# Fitting a nanobody to a chaperonin surface

How can a protein grip a surface where oily and charged side chains lie side by side? Covering nonpolar groups is usually rewarding, but covering a charge costs it its water, and something must make up the loss. This site, formed from strands and loops, poses that problem. The target is the 20 kDa chaperonin from Paramecium, annotated as chloroplastic, and the sequence may represent just one domain of it.

Target: MQQFKRLVPLMNRVLIKKLEVPTKTQSGILLNSGETKNPAGVVIEAGEGYYDHKGEFVKICVKVGDTVLLPDFGGQKVKVSGQELLIFRDTDLLGILSR

Starting nanobody: EVQLQASGGGLVQAGGSLRLSCAASGRTGNIYHSAWFRQAPGKEREFVTAIQSIYGSTSYTDSVKGRFTISRDNAKNTVYLEMNSLKPEDTAVYYCATSDVYSRDPGGAPFDYAYWGQGTQVTVSS

Modelled complex:
């Protein structure tokens, strides 16, 4: 059975791996008791962009390796090489997180 | 926090084979790259091979291509190094390392890796 090696998102789509949220801090204190999900993810692949209504090219606003803030809902679930990933449009992402 | 335990080293005759293991524990879900490095006495630690956790792509230093194979078992959170056709020049302490910073291709520099195992000695007699 053949397996695909890579998913390349089209247009302004972005392939995201959600970050795992620790249940405890290094000191053992609980964080995020389940009220909020993993609100951040890492960009695994990003599309090139798309042409808008006026024919102008709109470049995608994130790049591979960026950590992005995700909405509470949305994203198409997909499995790639046994990994559960999400596809979003870049316009649905809330922001780029930096250190 | 990720803890790594390397094992499987030993003494083997030239032309022989060994299989190294690197078991990961802790926050293993954010491991994006795993690598093996080695350090011979009196030499700098050098890159041997790496594997990327999302797509499973691999890279190898030239001196081991065709002889060494890196693989991973996600269910066991373990990375393996199959070493065949061993030469005396492969004698070194082998270290496994992991990175929680994603890039499409695995990096080959030690500073790219945040977590390191204790190392396991491989000795190849002539």
């Amino acid at each position: 059975m053949q397996q695909f090696k890579r998913l390349v998102p089209l247009m302004n789509r972005v392939l995201i791996k959600k970050l795992e949220v620790p249940t405890k801090t290094q000191s053992g204190i609980l964080l995020n008791s389940g009220e909020t999900k993993n609100p951040a993810g890492v960009v695994i692949e990003a599309g090139e962009g798309y042409y808008d209504h006026k024919g102008e090219f709109v470049k995608i606003c994130v790049k591979v390796g960026d950590t992005v803030l995700l909405p509470d809902f949305g994203g198409q679930k997909v499995k790639v090489s046994g990994q559960e990933l999400l596809i979003f449009r870049d316009t649905d992402l809330l922001g780029i997180l930096s250190r | 926090e990720v803890q790594l335990q390397a094992s499987g080293g030993g003494l083997v005759q030239a032309g022989g084979s060994l299989r190294l293991s690197c078991a990961a524990s802790g926050r293993t879900g954010n491991i994006y790259h795993s690598a093996w490095f080695r350090q011979a006495p009196g030499k700098e630690r050098e890159f041997v091979t790496a594997i990327q956790s999302i797509y499973g792509s691999t890279s190898y230093t030239d001196s081991v291509k065709g002889r060494f194979t890196i693989s991973r078992d996600n269910a066991k959170n373990t990375v393996y190094l199959e070493m065949n056709s061993l030469k005396p020049e492969d004698t070194a302490v082998y270290y496994c390392a992991t990175s929680d910073v994603y890039s499409r291709d695995p990096g080959g520099a030690p500073f790219d890796y945040a977590y390191w195992g204790q190392g396991t000695q491989v000795t190849v007699s002539s």

Every structure and outcome here is a model's prediction, and none is a laboratory measurement. Residues are numbered sequentially along each chain, without an antibody numbering scheme. Each step makes replacements in the template, the best nanobody so far, mostly within its binding loops CDR1, CDR2 and CDR3.

## Step 1: Positions 29 and 102

The replacements are G to A at position 29 and Y to N at position 102. In CDR1, the G29 backbone hydrogen-bonds to target E20, while Y102 in CDR3 covers target V42, I44 and V64. What follows from adding a methyl group and giving up a ring?

Result: Predicted binding is reduced, and the model cannot place the nanobody reliably. Asparagine is probably too small and polar for that oily patch, though either replacement could be responsible.

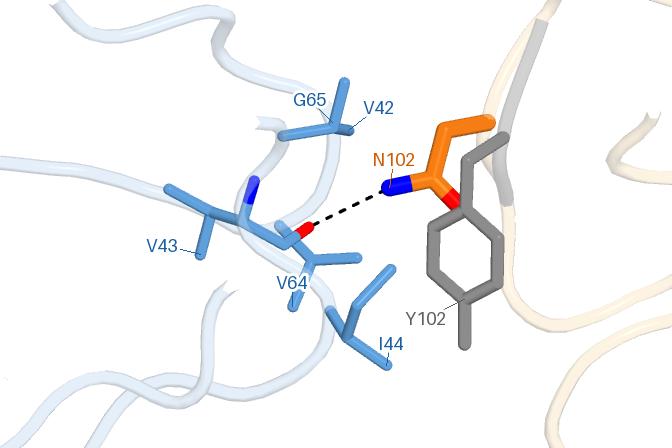
Y to N at position 102 near target V42, I44 and V64, with the old side chain gray, the new one orange and target residues blue. In every panel, a dashed line is a polar contact in that particular model; the description keeps to bonds found in a majority of the models.

## Step 2: Positions 30 and 55

This step changes N to Y at position 30 and Y to R at position 55. N30 grazes target L19 and E20. Y55, in CDR2, lies against target K5, R6, I44, E45 and V80 and hydrogen-bonds to E45. How does this pair fare?

Result: It comes out behind in the prediction, with no settled arrangement. Arginine could pair with target E45, but may be repelled by K5 and R6. The added bulk at position 30 is another suspect.

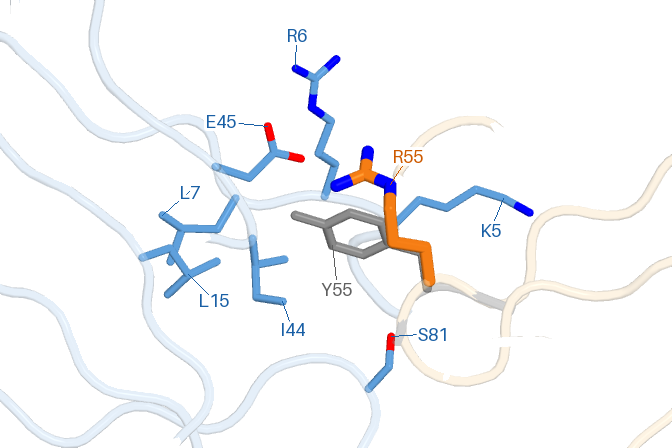
Y to R at position 55, laid onto the template's pose near target K5, R6, I44 and E45.

## Step 3: Positions 55 and 102

Here the replacements are Y to W at position 55 and Y to D at position 102. Both tyrosines touch target I44, and Y55 also bonds to target E45. Do a larger ring and an acid suit these places?

Result: The variant is less likely to bind, by the model, and its placement is uncertain. Tryptophan lacks the hydroxyl, and aspartate brings charge to a nonpolar patch, so both are plausible costs.

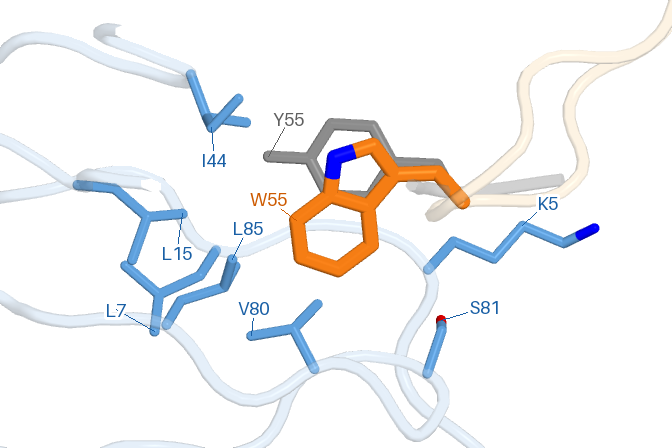
Y to W at position 55, laid onto the template's pose near target K5, I44, V80 and L85.

## Step 4: Positions 32 and 55

Now Y to L at position 32 accompanies Y to R at position 55. Y32 only brushes target K17, L19 and V42, whereas Y55 sits between target I44 and the charged K5, R6 and E45. What does this combination do?

Result: It is computed to be unfavorable, and no dependable pose emerges. Arginine at 55 is shared with step 2, which casts suspicion on it and leaves the leucine's own effect unknown.

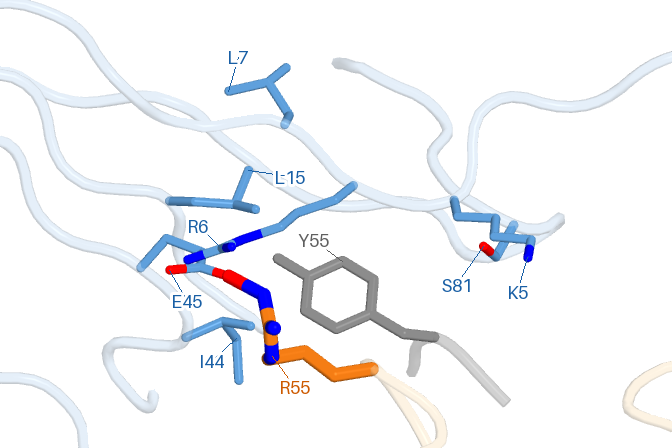
Y to R at position 55 beside target K5, R6, I44 and E45.

## Step 5: Positions 54 and 102

The step makes I to A at position 54 and Y to K at position 102. I54 rests against target I44, next to the patch under Y102. How do a short side chain and a long, charged one compare?

Result: Predicted binding is reduced, without a trustworthy docking position. Both replacements probably leave target I44 less well covered, but their effects cannot be separated.

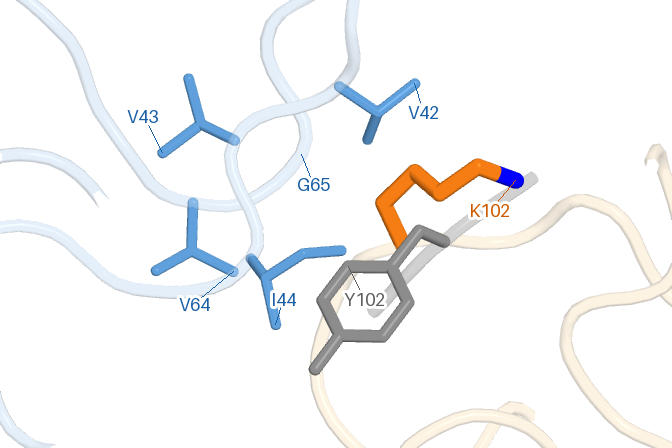
Y to K at position 102, laid onto the template's pose near target V42, I44 and V64.

## Step 6: Position 102

The only replacement is Y to P at position 102. Can proline's small nonpolar ring stand in for tyrosine over target V42, I44 and V64?

Result: Proline comes out behind in the prediction, and the complex is poorly defined. This isolates position 102. Proline may distort the loop, but the simplest explanation covering N, D, K and P is that none supplies a broad aromatic face.

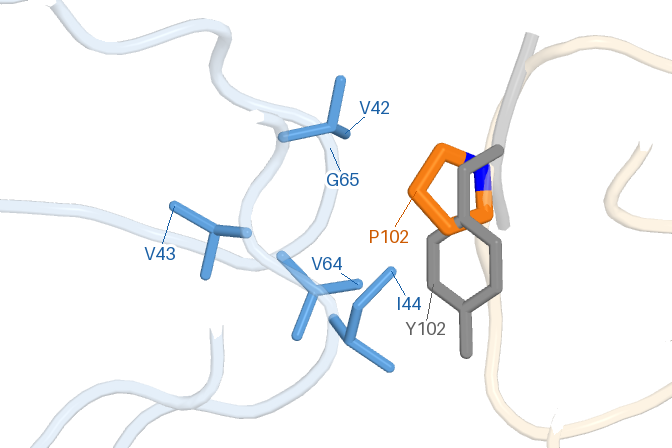
Y to P at position 102 beside target V42, I44 and V64.

## Step 7: Position 53

This step tries S to N at position 53, where the CDR2 serine makes only glancing contact with target Q83. Does a longer polar side chain matter?

Result: Predicted binding is essentially unchanged, so the template stays. N53 forms a backbone hydrogen bond to target Q83, but such a bond need not depend on the side chain.

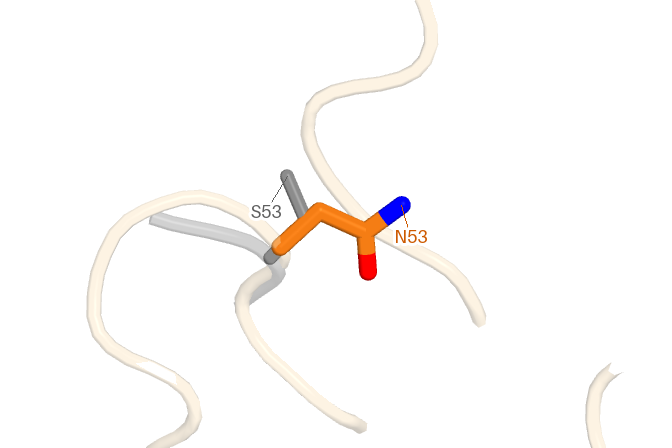
S to N at position 53, with no target residue close enough to draw.

## Step 8: Positions 52 and 114

The replacements are Q to N at position 52 in CDR2 and A to G at position 114 in CDR3. Neither original residue touches the target steadily. What happens when both are shortened?

Result: Predicted binding is improved, and this variant becomes the template. The new residues also lack steady contacts, but Y32 now rests on target V42, the S53 backbone bonds to target Q83, and I54 reaches target K17. The loops may settle differently, though neither replacement can be credited alone.

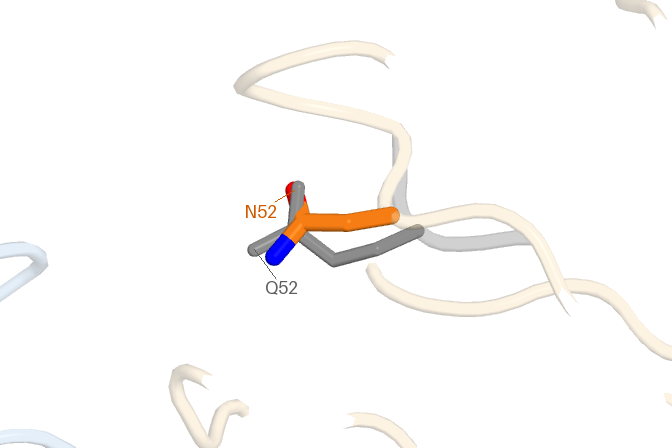
Q to N at position 52, with no target residue within drawing range.

## Step 9: Position 55

Y to F at position 55 removes only a hydroxyl. In this template Y55 contacts target R6, I44, E45 and V80, hydrogen-bonds to E45 and makes a backbone bond to target S81. Is the ring enough?

Result: The replacement is computed to be unfavorable, and the model finds no convincing pose. The hydroxyl likely matters because it gives target E45 a partner where the ring displaces water.

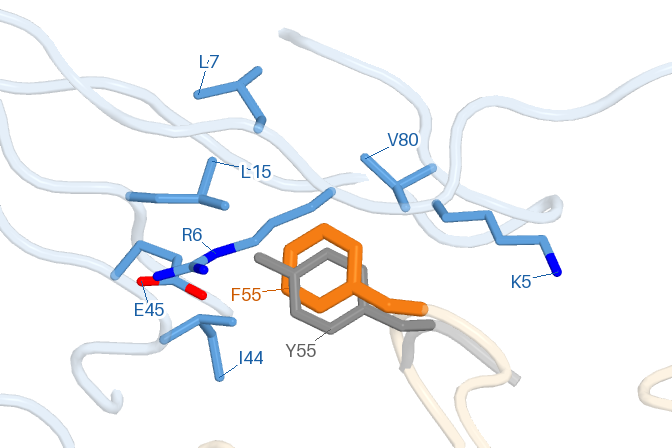
Y to F at position 55 among target R6, I44, E45 and V80.

## Step 10: Position 54

The replacement is I to L at position 54, where isoleucine fits against target K17, I44 and L85. Are these two isomers interchangeable?

Result: Leucine makes the nanobody less likely to bind, by the model, and leaves its position unresolved. Size and oiliness are preserved, so shape is the likely issue: isoleucine branches closer to the backbone.

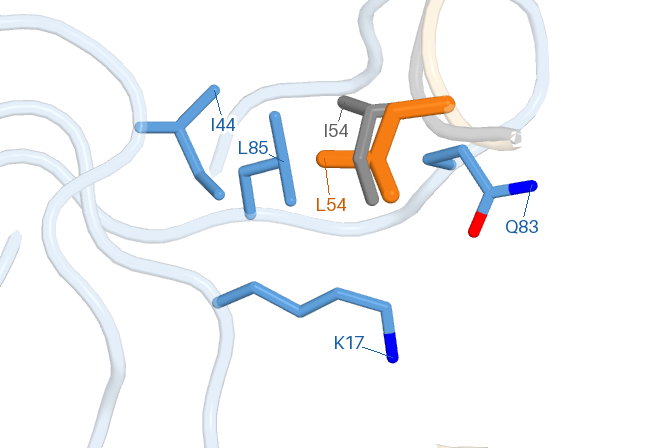
I to L at position 54 beside target K17, I44, Q83 and L85.

## Step 11: Positions 29 and 55

This step pairs G to D at position 29 with Y to N at position 55. The G29 backbone bonds to target E20, and the Y55 ring spans target R6, I44, E45 and V80. Can small polar side chains serve here?

Result: The pair comes out behind in the prediction, with no reliable fit. Aspartate may repel target E20, and asparagine is probably too short to both cover I44 and reach E45.

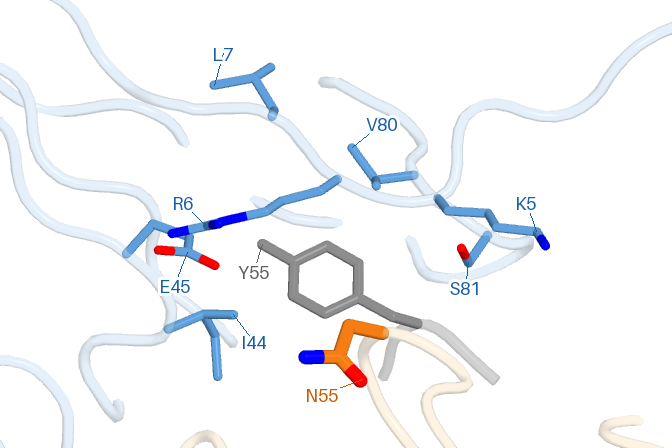
Y to N at position 55 near target R6, I44, E45 and V80.

## Step 12: Position 32

Y to L at position 32 now appears alone, on a template where Y32 leans against target V42. How does a smaller nonpolar side chain do?

Result: Predicted binding is improved, and L32 enters the template. It keeps the V42 contact while N30 settles against target L19 and E20, although Y55 loses its backbone bond to target S81. Leucine may let CDR1 sit closer. This points further toward arginine as the problem in step 4, though the template has changed since then.

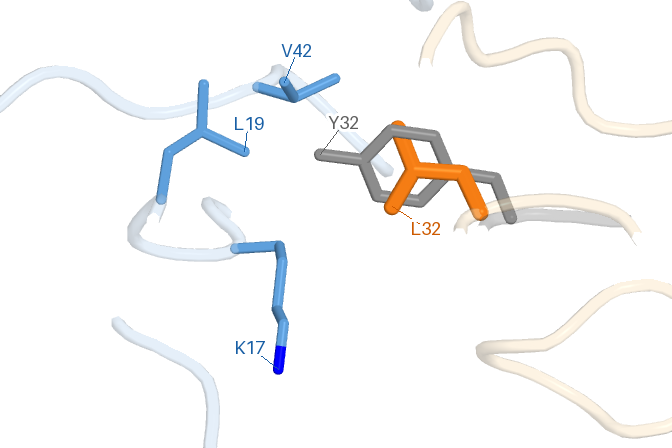
Y to L at position 32 beside target K17, L19 and V42.

## Step 13: Position 103

The replacement is S to T at position 103, a CDR3 residue with no steady target contact. Does an extra methyl group next to Y102 register?

Result: Predicted binding is about the same, and the template keeps serine. Threonine makes no lasting contact either, so the methyl probably has little to act on.

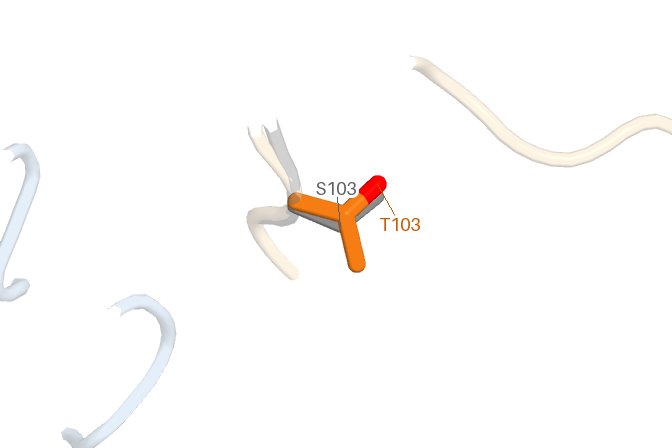
S to T at position 103, with no target residue near enough to show.

## Step 14: Positions 30, 32, 55 and 100

The replacements are N to S at position 30, L to M at position 32, Y to F at position 55 and D to S at position 100. N30 contacts target L19 and E20 and bonds to the E20 backbone, while L32 touches target V42. Y55 bonds to target E45, and D100 forms a salt bridge with target R99. What is their combined effect?

Result: Predicted binding is greatly reduced, and no credible pose remains. Several polar links are put at risk together. Phenylalanine at 55 is already suspect, but the others may add to the loss.

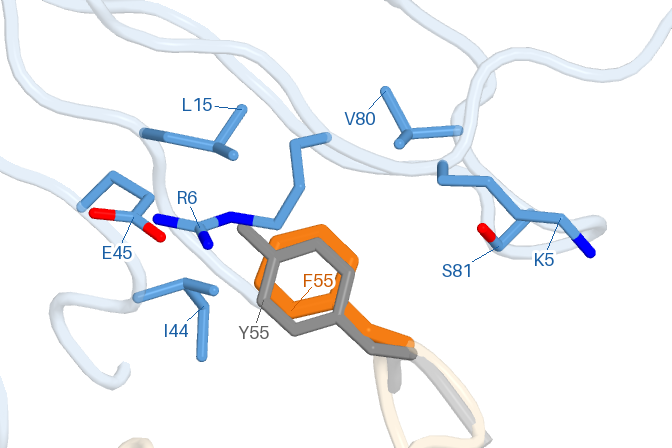
Y to F at position 55 near target K5, R6, I44 and E45.

## Step 15: Positions 53, 54, 55 and 104

This step makes S to D at position 53, I to W at position 54, Y to F at position 55 and R to P at position 104. The S53 backbone bonds to target Q83, and I54 touches target K17 and I44. Y55 bonds to target E45, with which R104 forms a salt bridge while lying against the like-charged target R6. How does the interface respond?

Result: The variant falls far behind in the prediction and cannot be placed with confidence. Target E45 loses both partners, and tryptophan may crowd its neighbors, but no single cause is isolated.

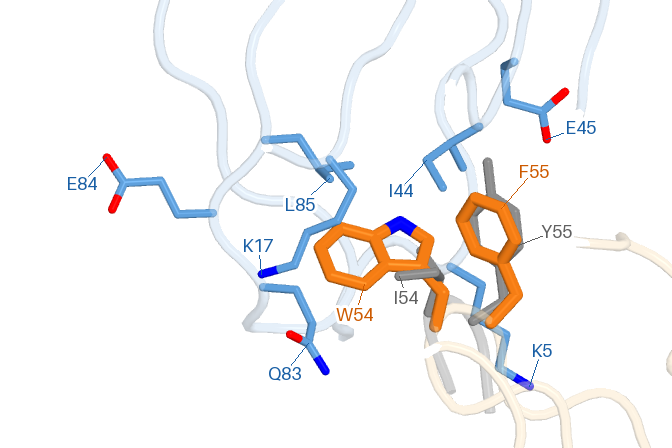
Y to F at position 55 and I to W at position 54 near target K17, I44, E45 and L85.

## Step 16: Positions 108 and 111

The replacements, both in CDR3, are G to T at position 108 and F to S at position 111. Neither residue has a steady target contact. Does making them more polar change anything?

Result: The pair is computed to be favorable and joins the template. T108 and S111 make no steady contact either, so the contacts do not explain the gain.

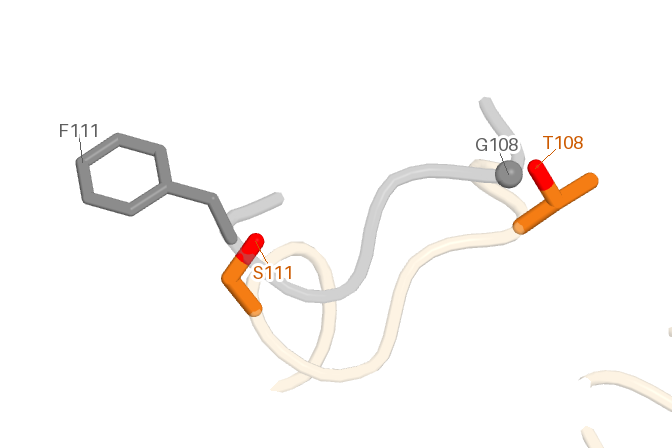
G to T at position 108 and F to S at position 111, with no target residue close enough to draw.

## Step 17: Positions 27, 29, 30 and 54

Here the replacements are R to L at position 27, G to L at position 29, N to S at position 30 and I to L at position 54. R27 touches target P22 and bonds to the target V21 backbone. G29 and N30 bond to target E20, and I54 meets target K17, I44 and L85. What does this set achieve?

Result: It is much less likely to bind, by the model, with no well-defined pose. Leucine at 54 repeats step 10, and the changes at 29 and 30 may also loosen the hold on target E20.

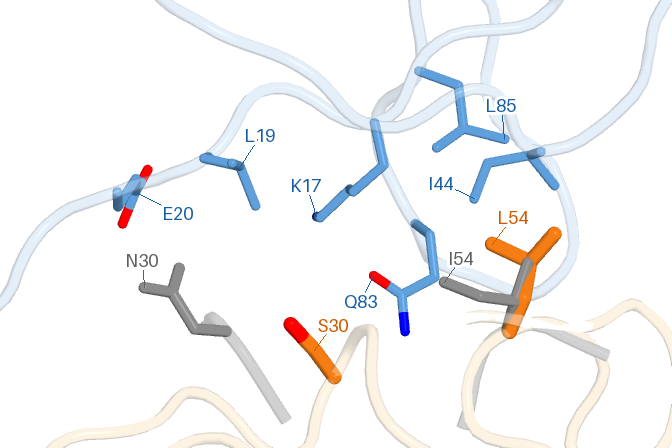
I to L at position 54 and N to S at position 30 near target K17, L19, E20 and I44.

## Step 18: Positions 27, 53, 100 and 109

This step makes R to L at position 27, S to I at position 53, D to E at position 100 and A to R at position 109. R27 contacts target V21 and P22, and the S53 backbone bonds to target Q83. D100 and A109 have no steady contacts in this template. How does this set compare?

Result: It comes out ahead in the prediction and becomes the template. L27 gives up the V21 bond but lies against target E20 and P22. I53 only skims target Q83, and E100 and R109 make no steady contact. Meanwhile I54 gains contact with Q83, and framework R72 bonds to the target S81 backbone. Closer packing may explain the gain, which belongs to the whole set.

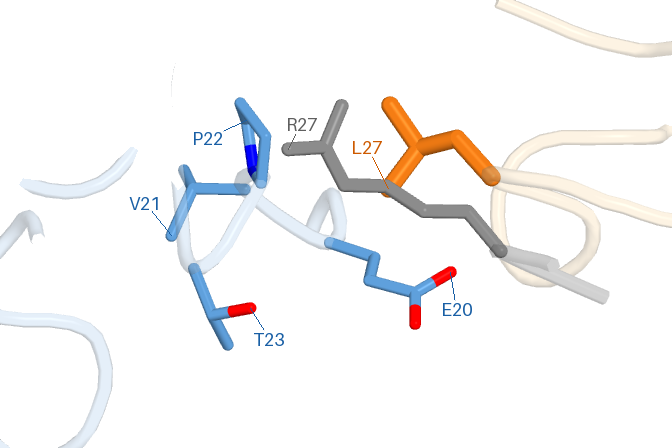
R to L at position 27 beside target E20, V21, P22 and T23.

## Step 19: Position 55

Y to F at position 55 is now made in this template, where Y55 contacts target K5, R6, I44, E45 and V80 and bonds to E45. Does the changed setting alter the answer?

Result: Predicted binding is again reduced, so tyrosine stays. This time the pose holds and F55 touches the same residues, but the E45 hydrogen bond disappears, as does the contact between I54 and target K17. This supports the inference that the hydroxyl itself contributes.

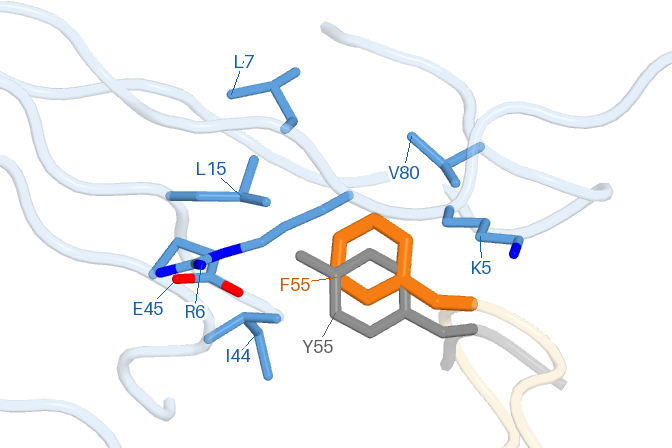
Y to F at position 55 among target K5, R6, I44, E45 and V80.

## What this target wants

The best design is the template from step 18, which also carries the replacements from steps 8, 12 and 16. It comes out far ahead of the start in the prediction, although the modelled interface is only moderately confident.

Final nanobody: EVQLQASGGGLVQAGGSLRLSCAASGLTGNILHSAWFRQAPGKEREFVTAINIIYGSTSYTDSVKGRFTISRDNAKNTVYLEMNSLKPEDTAVYYCATSEVYSRDPGTRPSDYGYWGQGTQVTVSS

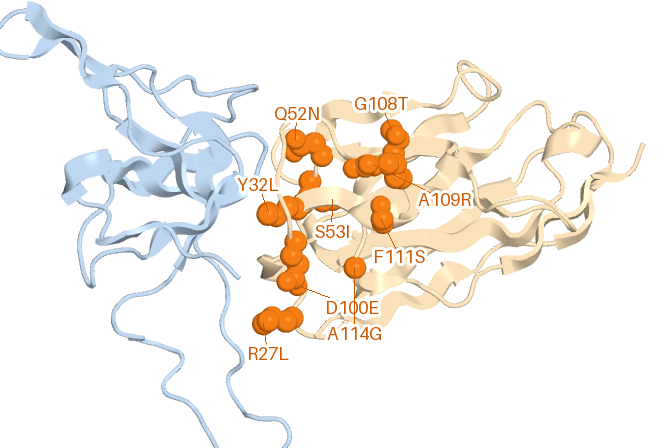
The final complex, with the target pale blue, the nanobody pale orange and side chains that differ from the start shown as orange spheres.

The predictions favor a nonpolar cover around target I44, with polar partners for neighboring E45. Nanobody position 102 suits tyrosine, whose ring spans target V42, I44 and V64. Position 54 prefers the shape of isoleucine, and position 55 calls for both the ring and the hydroxyl of tyrosine. R104 adds a salt bridge to target E45, although it is never tested alone.

In CDR1, the predictions favor leucine at 32 against target V42. The best design also keeps G29 and N30 bonded to target E20 and rests L27 on target P22, but the evidence for these comes from combined replacements. Positions without direct contacts can help too, as steps 8 and 16 show.

The predictions argue against small or charged residues at 102, even a close substitute for I54 or Y55, and any change that leaves target E45 covered without its hydrogen-bond partners.